Side-chain changes in a minibinder against a DUF4178 protein

A tryptophan sits on a strand at the site of interest in our target, a DUF4178 domain-containing protein from Propionibacteriaceae. Facing it is a minibinder of 69 residues. All structures and outcomes here come from computation, and none from measurement.

Target sequence: MAIPYLHPGVQFSYQGNPYTVAGTVWLNEDGDTWTEHKATGGPQPIWFTVEDDEVTRWTQRPDLAASLTPGARSVTADDGTFRLTESGTASYTAQGDTDTNPSGTVDYHDYSSPDGARLSFERFDGRGWEVATGRPVRPEEFGGLR

Starting binder: MQIEARARREEAEELARRILAAVAERLGLEPSEYEVQTYKQPLGHFFLLMAGGELLTVLPIEFEDPDDQ

Predicted starting complex, target first:
């Protein structure tokens, strides 16, 4: 299976469950672009980021937001150590249900662990910092609906 | 306006710019008043028509022939 072309309203299967893209955020940092997609269909939303040919799934972690320091060289969560890999500020435009303004800026700090787990801080338009954890996904985790 | 298209990967940007230029013309915009932003995904790109910092329309272009490796 190929990674689906994600945009608002698209329906797809992920790990045997049906999902719909409820909203999409288009992000741009000095010409570097990626997208973030809120997928709904289960008890909680899943976010997917697409950058070039890499897709990462994310789960929001409000349980970690108060205890971790955005921008620290490393952070510890889920019995693992995550090291800072990138920080920056991007502009964004959004369509659909994304829990953001229609456009604005986002500050971010991205982290990786040695086993491939990911952690990210994002702050939309100077709001409070949000935390998510995730991992890269493989194309075979997706399937189209008929 | 709801629009979408399909194109070969190497032709998608040129097609998108032609379509969105036509959309901008219908909206009465001069070429200096808008821009087209490209957002990439493996099976297609998004092309966003922007003017004055606002999103006017999104043109998704899905790539033809998924045999691309």
């Amino acid at each position: 299976m190929a990674i689906p072309y994600l945009h608002p309203g698209v329906q797809f299967s992920y790990q045997g469950n049906p999902y719909t893209v409820a909203g999409t955020v288009w992000l741009n940092e000095d010409g570097d672009t990626w997208t973030e997609h809120k997928a709904t269909g289960g008890p909680q939303p899943i976010w997917f980021t697409v950058e070039d040919d890499e897709v990462t799934r994310w789960t929001q972690r409000p349980d970690l937001a108060a205890s971790l320091t955005p921008g620290a060289r490393s952070v510890t969560a889920d019995d693992g150590t995550f090291r800072l890999t990138e920080s920056g500020t991007a502009s964004y435009t959004a369509q659909g249900d994304t829990d953001t303004n229609p456009s604005g800026t986002v500050d971010y700090h991205d982290y990786s662990s040695p086993d491939g787990a990911r952690l990210s801080f994002e702050r939309f338009d100077g709001r409070g910092w949000e935390v998510a954890t995730g991992r890269p996904v493989r194309p075979e985790e997706f399937g189209g609906l008929r | 306006m709801q629009i979408e298209a399909r194109a070969r990967r190497e032709e998608a940007e040129e097609l998108a710019r032609r379509i969105l230029a036509a959309v901008a013309e219908r909206l009465g915009l001069e070429p200096s008043e808008y821009e087209v932003q490209t957002y990439k995904q493996p099976l297609g790109h998004f092309f966003l028509l922007m003017a004055g910092g606002e999103l006017l329309t999104v043109l998704p272009i899905e790539f033809e022939d998924p045999d691309d490796q």

That tryptophan, target W26, meets binder Y39, F46, L48 and V58. On a target loop, Y5 touches binder Q41, F46 and E62 and hydrogen-bonds to the binder's backbone, while target T93 lies against binder L48 and L55. Each trial alters the parent sequence, meaning the best design so far, and is compared with it.

Trial 1. Q: Is the Y39M variant predicted to be a stronger or weaker binder than the parent sequence? A: Much stronger. On binder strand 2, tyrosine lies against target W26, L27, T33 and T35; methionine meets T33, W34 and T35. The pose shifts, and binder Q37 gains a hydrogen bond to target N28 while binder Q41 loses its bonds to target L6 and H37. A flexible side chain may let the binder settle differently. Y39M is kept.

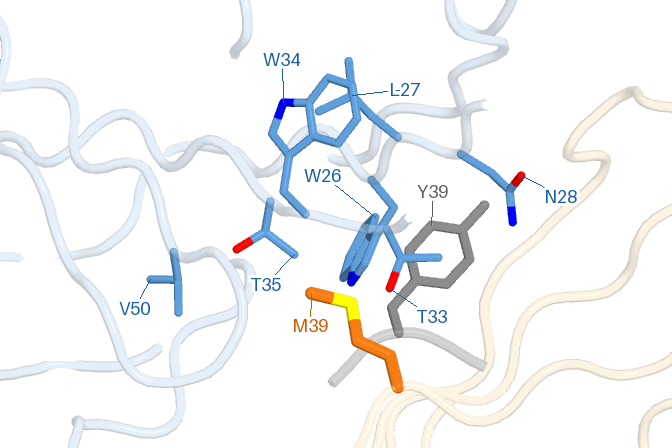
Y39M near target W26, T33, W34 and T35, with the old side chain gray, the new one orange and the target's residues blue. In every panel, a dashed line is a polar contact in that particular model; some don't hold up in repeat predictions, and the text doesn't count them.

Trial 2. Q: Is the effect of P60V on predicted affinity enhancing, neutral or detrimental? A: Enhancing. Proline on strand 4 only grazes target Y5, H7 and W26, whereas valine, in a shifted pose, rests against Y5 and H7. Valine suits a strand better than proline, which may also help. P60V is kept.

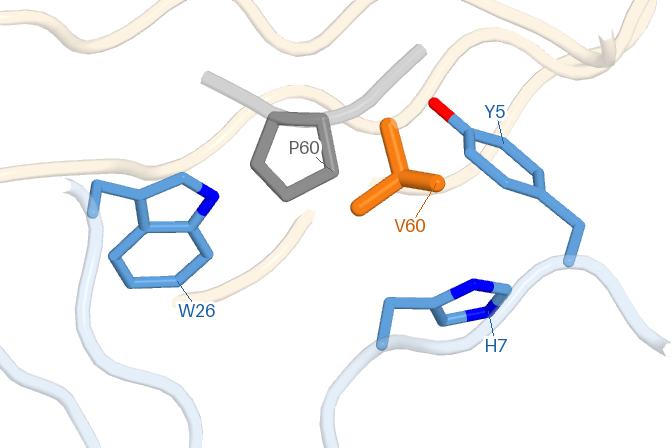
P60V beside target Y5, H7 and W26.

Trial 3. Q: Suppose L55Q were present. Would we expect a poorer binder? A: Yes, a far poorer one. Leucine on strand 4 touches target W26 and T93, and a polar amide probably suits that patch less well. The variant has no reliable pose, so its contacts are unknown.

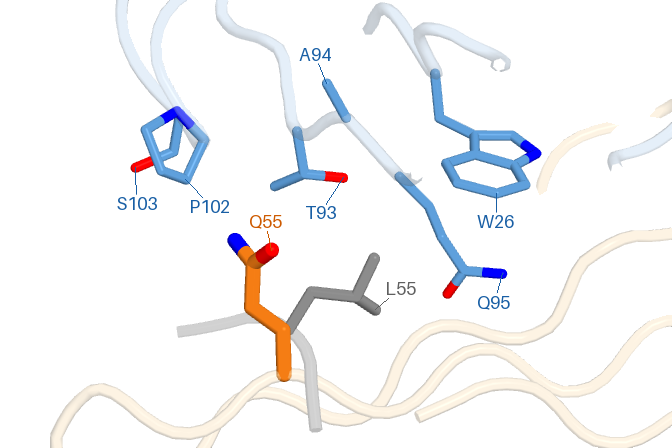
L55Q laid onto the earlier design's pose, near target W26, T93 and Q95.

Trial 4. Q: If V60D went into the binder, would the modelled complex be more or less stable? A: Less stable. Aspartate still touches target Y5 and H7 and adds hydrogen bonds to both, but the pose shifts and binder M39 leaves target W26. The new bonds may not repay the cost of partly burying a charge.

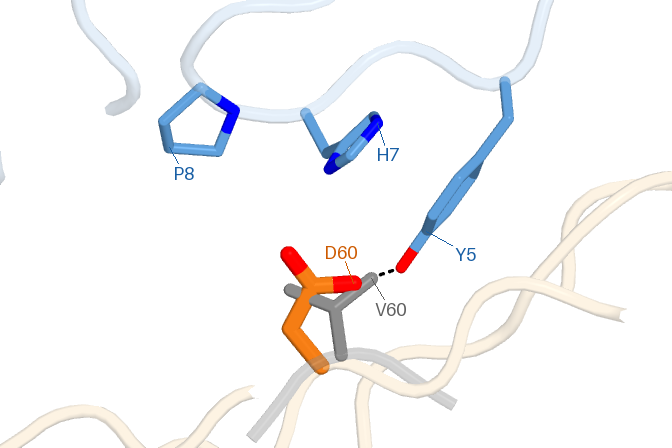
V60D beside target Y5, H7 and P8.

Trial 5. Q: Suppose we swapped in L48Y. Would that be an upgrade for predicted binding? A: No, a large downgrade. Leucine on strand 3 rests on target W26. Tyrosine may be too bulky there, though the variant cannot be placed with enough confidence to tell.

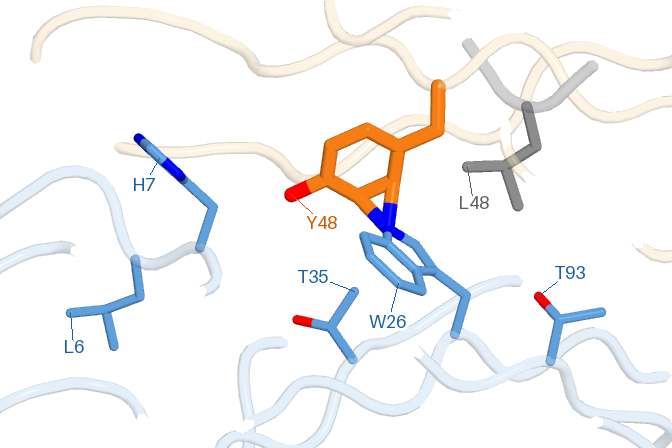
L48Y near target W26, T35 and T93.

Trial 6. Q: In which direction does M39F+I61M push predicted binding? A: Upward. Phenylalanine keeps methionine's current partners, target W26, L27 and T33, perhaps fitting them more snugly. On strand 4, M61 makes a backbone hydrogen bond to target Y5, which isoleucine only brushes. Neither change can take sole credit, and both are kept.

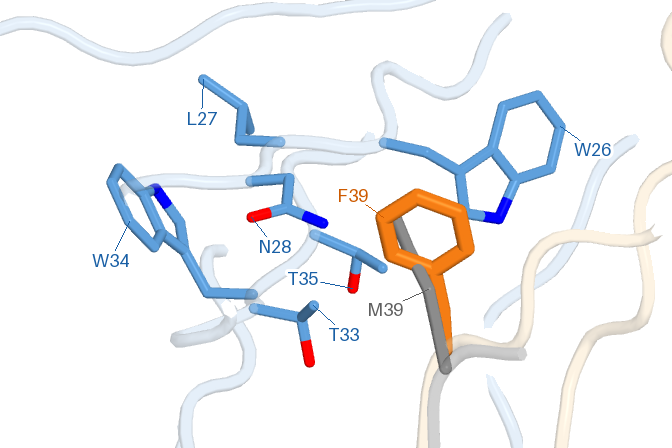
M39F beside target W26, L27 and T33.

Trial 7. Q: Is G44F+L48M predicted to bind more strongly or more weakly than the parent sequence? A: Far more weakly. On strand 3, F44 reaches target Y5, which glycine hardly meets, but binder H45 loses its backbone hydrogen bond to that residue. M48 keeps target W26 and gives up T93. Either change could be responsible.

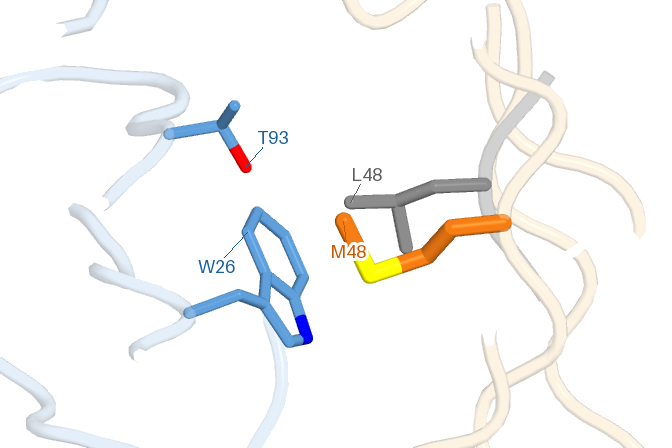
L48M with target W26 and T93.

Trial 8. Q: How should we classify the effect of L43G on computed affinity? A: Detrimental. This loop leucine leans on target Y5, and glycine all but loses the contact. Less nonpolar surface and a looser loop are plausible causes.

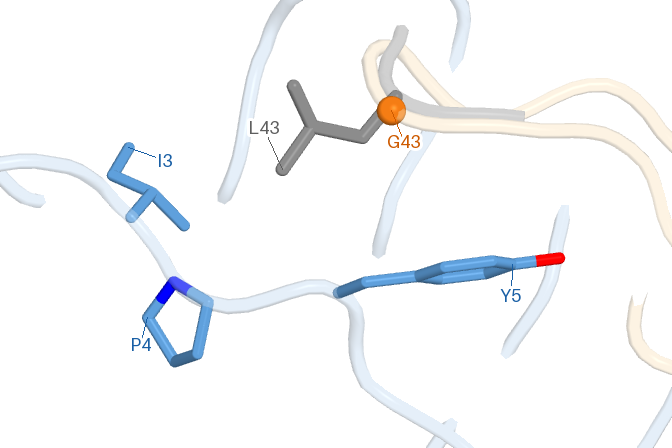
L43G near target I3, P4 and Y5.

Trial 9. Q: With L43I+E62Y present, would the binder be predicted to become poorer? A: Yes, much poorer. Both the loop position and the strand 4 position touch target Y5 before and after. Binder Q2 loses its hydrogen bond to the backbone of target P8, but the contacts do not clearly explain so large a drop.

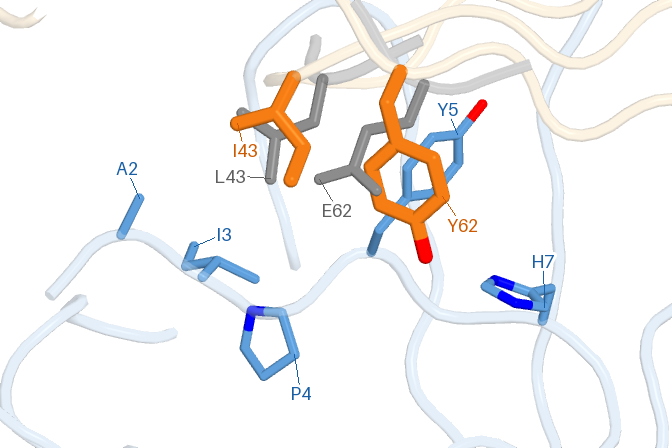
L43I+E62Y around target P4, Y5 and H7.

Trial 10. Q: Would F46K make the modelled complex more or less stable? A: Much less stable. From strand 3, phenylalanine spans target Y5, H7, W26, T35 and H37. Lysine retains Y5 and W26 and hydrogen-bonds to the backbone of target L6, but a slender, charged chain apparently cannot replace the broad ring.

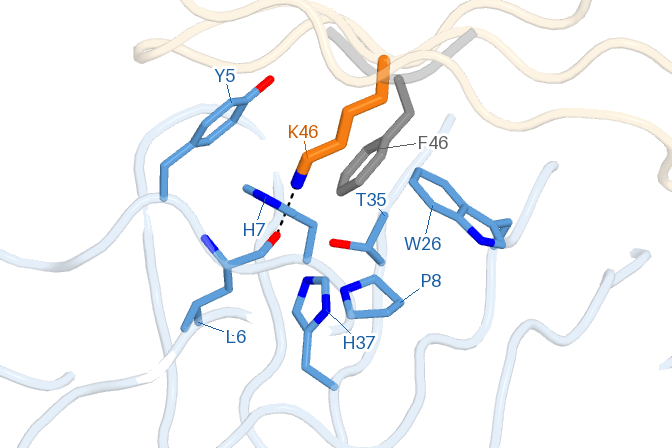
F46K among target Y5, L6, H7, W26, T35 and H37.

Trial 11. Q: Would swapping in Q2Y+H45W upgrade predicted binding? A: No, it is a steep downgrade. On strand 1, Y2 trades glutamine's hydrogen bond to the target P8 backbone for one to H7, and touches P8 and Q95. W45 preserves histidine's backbone bond to target Y5, yet binder L43 and M61 lose their hold on that tyrosine. The two changes' effects cannot be separated.

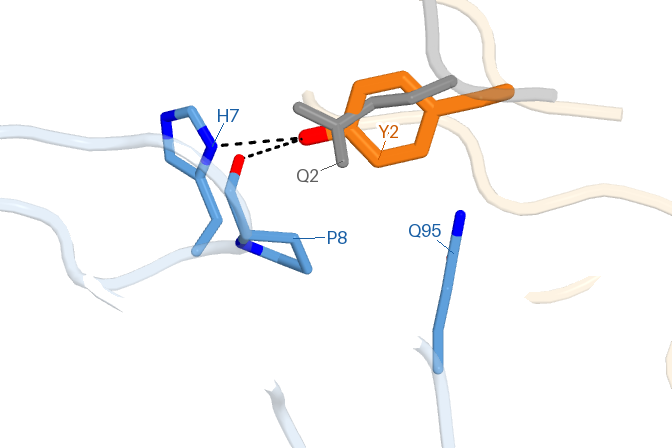
Q2Y beside target H7, P8 and Q95.

Trial 12. Q: Which way does M61W push computed binding? A: Nowhere; it stays about level. Both residues hydrogen-bond to target Y5 through the binder's backbone, which probably explains why the side chain matters little. The parent sequence keeps M61.

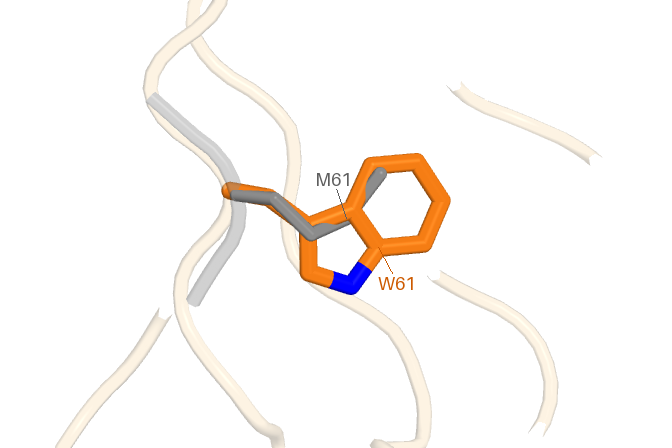
M61W, with no target residue close enough to draw.

Trial 13. Q: Is the L48E variant expected to be a stronger or weaker binder? A: Much weaker. Leucine lies against target W26 and T93; glutamate still touches W26 and now hydrogen-bonds to T93. Drawing a carboxylate out of water beside the indole ring likely costs more than that bond returns.

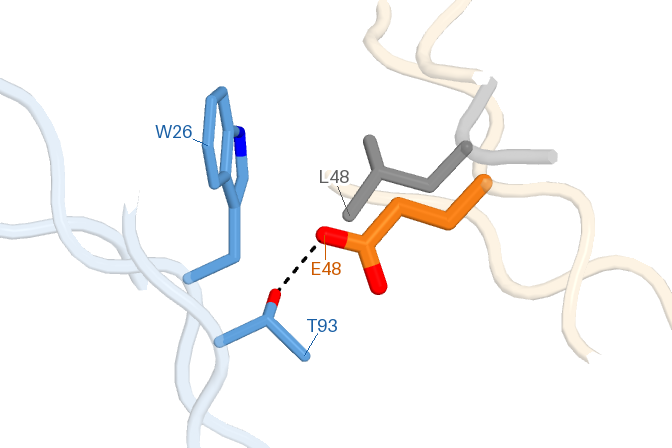
L48E with target W26 and T93.

Trial 14. Q: Is E54R enhancing, neutral or detrimental for predicted affinity? A: Neutral. This strand 4 position has no lasting contact with the target in either form, so the charge reversal presumably goes unfelt. E54 stays.

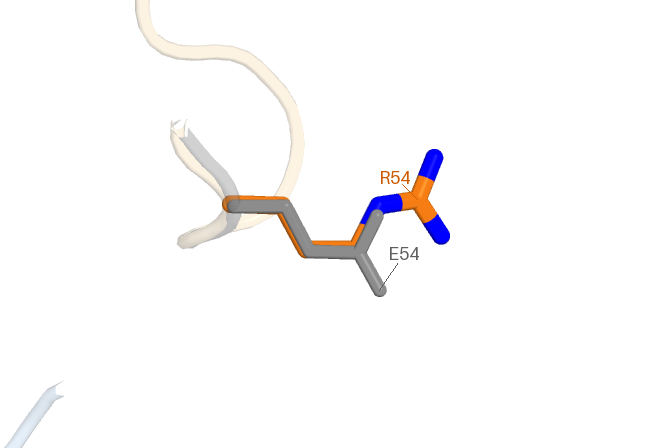
E54R, with no target residue near enough to show.

Trial 15. Q: Suppose M1T were present. Would the prediction be a poorer binder? A: Yes, far poorer. Neither residue, at the start of strand 1, steadily touches the target. Binder Q2 loses its bond to target P8 and binder F46 leaves target H37, but why this change should do so is unexplained.

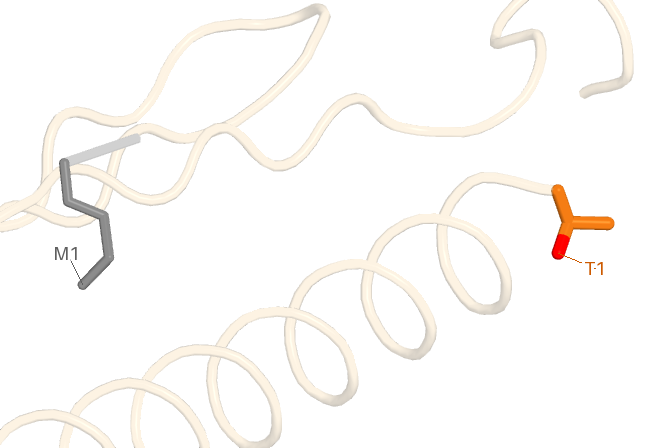
M1T, with the old binder laid onto the new pose and no target residue close enough to draw.

Trial 16. Q: If F46V went in, would the computed complex be more or less stable? A: Far less stable. Valine reaches target Y5 and W26 but loses the ring's contacts with H7, T35 and H37. Being nonpolar seems insufficient here without size and reach.

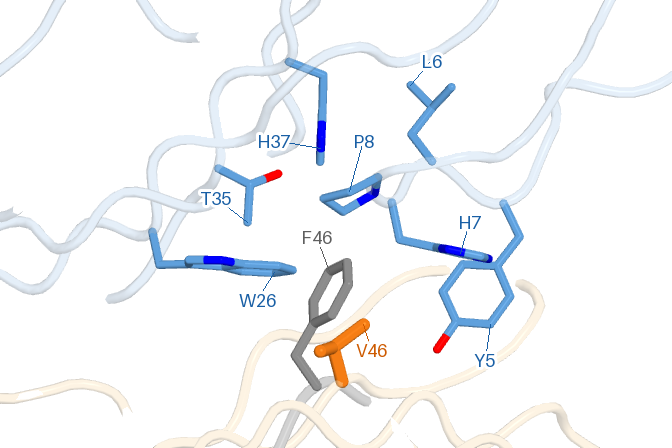
F46V among target Y5, H7, W26, T35 and H37.

Trial 17. Q: Would L55Y be an upgrade for predicted binding? A: No, a large downgrade. Tyrosine adds target Q95 to leucine's contact with T93, but the hydrogen bonds from binder Q2 and H45 to target P8 and Y5 disappear. Accommodating the larger ring may pull the binder away from that loop.

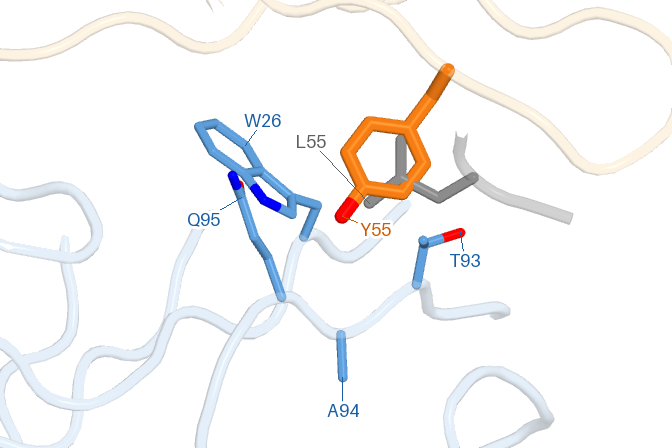
L55Y near target W26, T93 and Q95.

Trial 18. Q: In which direction does F46D move predicted binding? A: Sharply downward. Aspartate hydrogen-bonds to target Y5 and W26 but gives up H7, T35 and H37, and binder L43 and V60 come off target Y5. A short, charged group appears ill suited to these aromatic surroundings.

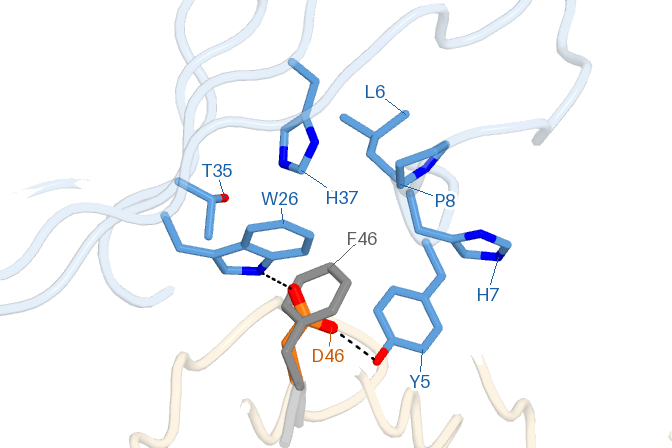
F46D among target Y5, H7, W26, T35 and H37.

Trial 19. Q: Is F39Y+L43G predicted to be stronger or weaker than the parent sequence? A: Weaker. Tyrosine keeps phenylalanine's contacts with target W26, L27 and T33, while glycine again nearly loses target Y5. L43G alone gives a similar outcome, so it may account for the decline.

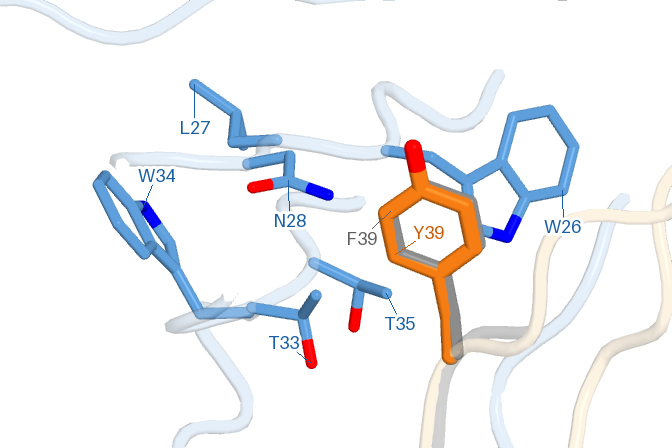
F39Y beside target W26, L27 and T33.

The best design is the one from trial 6. It differs from the start by Y39F+P60V+I61M and is predicted to bind far better, with a confidently modelled interface.

Final binder: MQIEARARREEAEELARRILAAVAERLGLEPSEYEVQTFKQPLGHFFLLMAGGELLTVLVMEFEDPDDQ

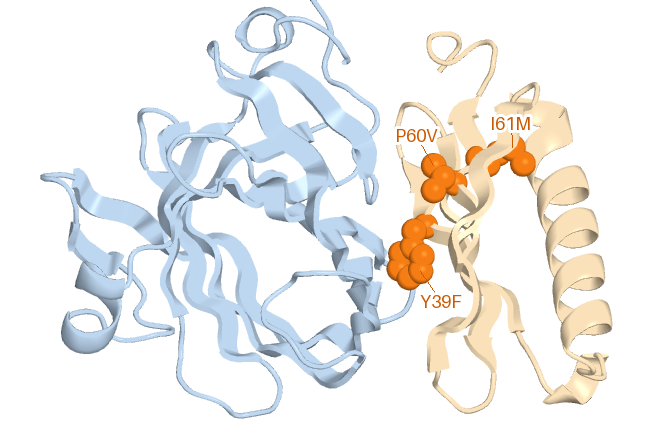
The whole final complex, with the target pale blue, the binder pale orange and the side chains that differ from the start as orange spheres.

What, then, does this target want? The predictions favor well-fitted nonpolar side chains around target W26 and Y5. Binder F46 bridges the two, and lysine, valine and aspartate all fall far short of it. Leucines at binder 48 and 55 suit the target's W26 and T93 patch, while binder L43 and V60 suit its Y5 loop. At binder 39, methionine beats the starting tyrosine, and phenylalanine does better still when paired with I61M. Binder positions 54 and 61 tolerate the replacements tried singly.

The predictions also favor designs that keep the backbone hydrogen bonds from binder H45 and M61 to target Y5, and the bond from binder Q2 to target P8. They disfavor charge at binder 46, 48 or 60, tyrosine at 48 or 55, glutamine at 55, glycine at 43 and, for unclear reasons, threonine at 1. Beside this target's aromatic rings, a new hydrogen bond from a charged side chain is not predicted to make up for the nonpolar residue it replaces.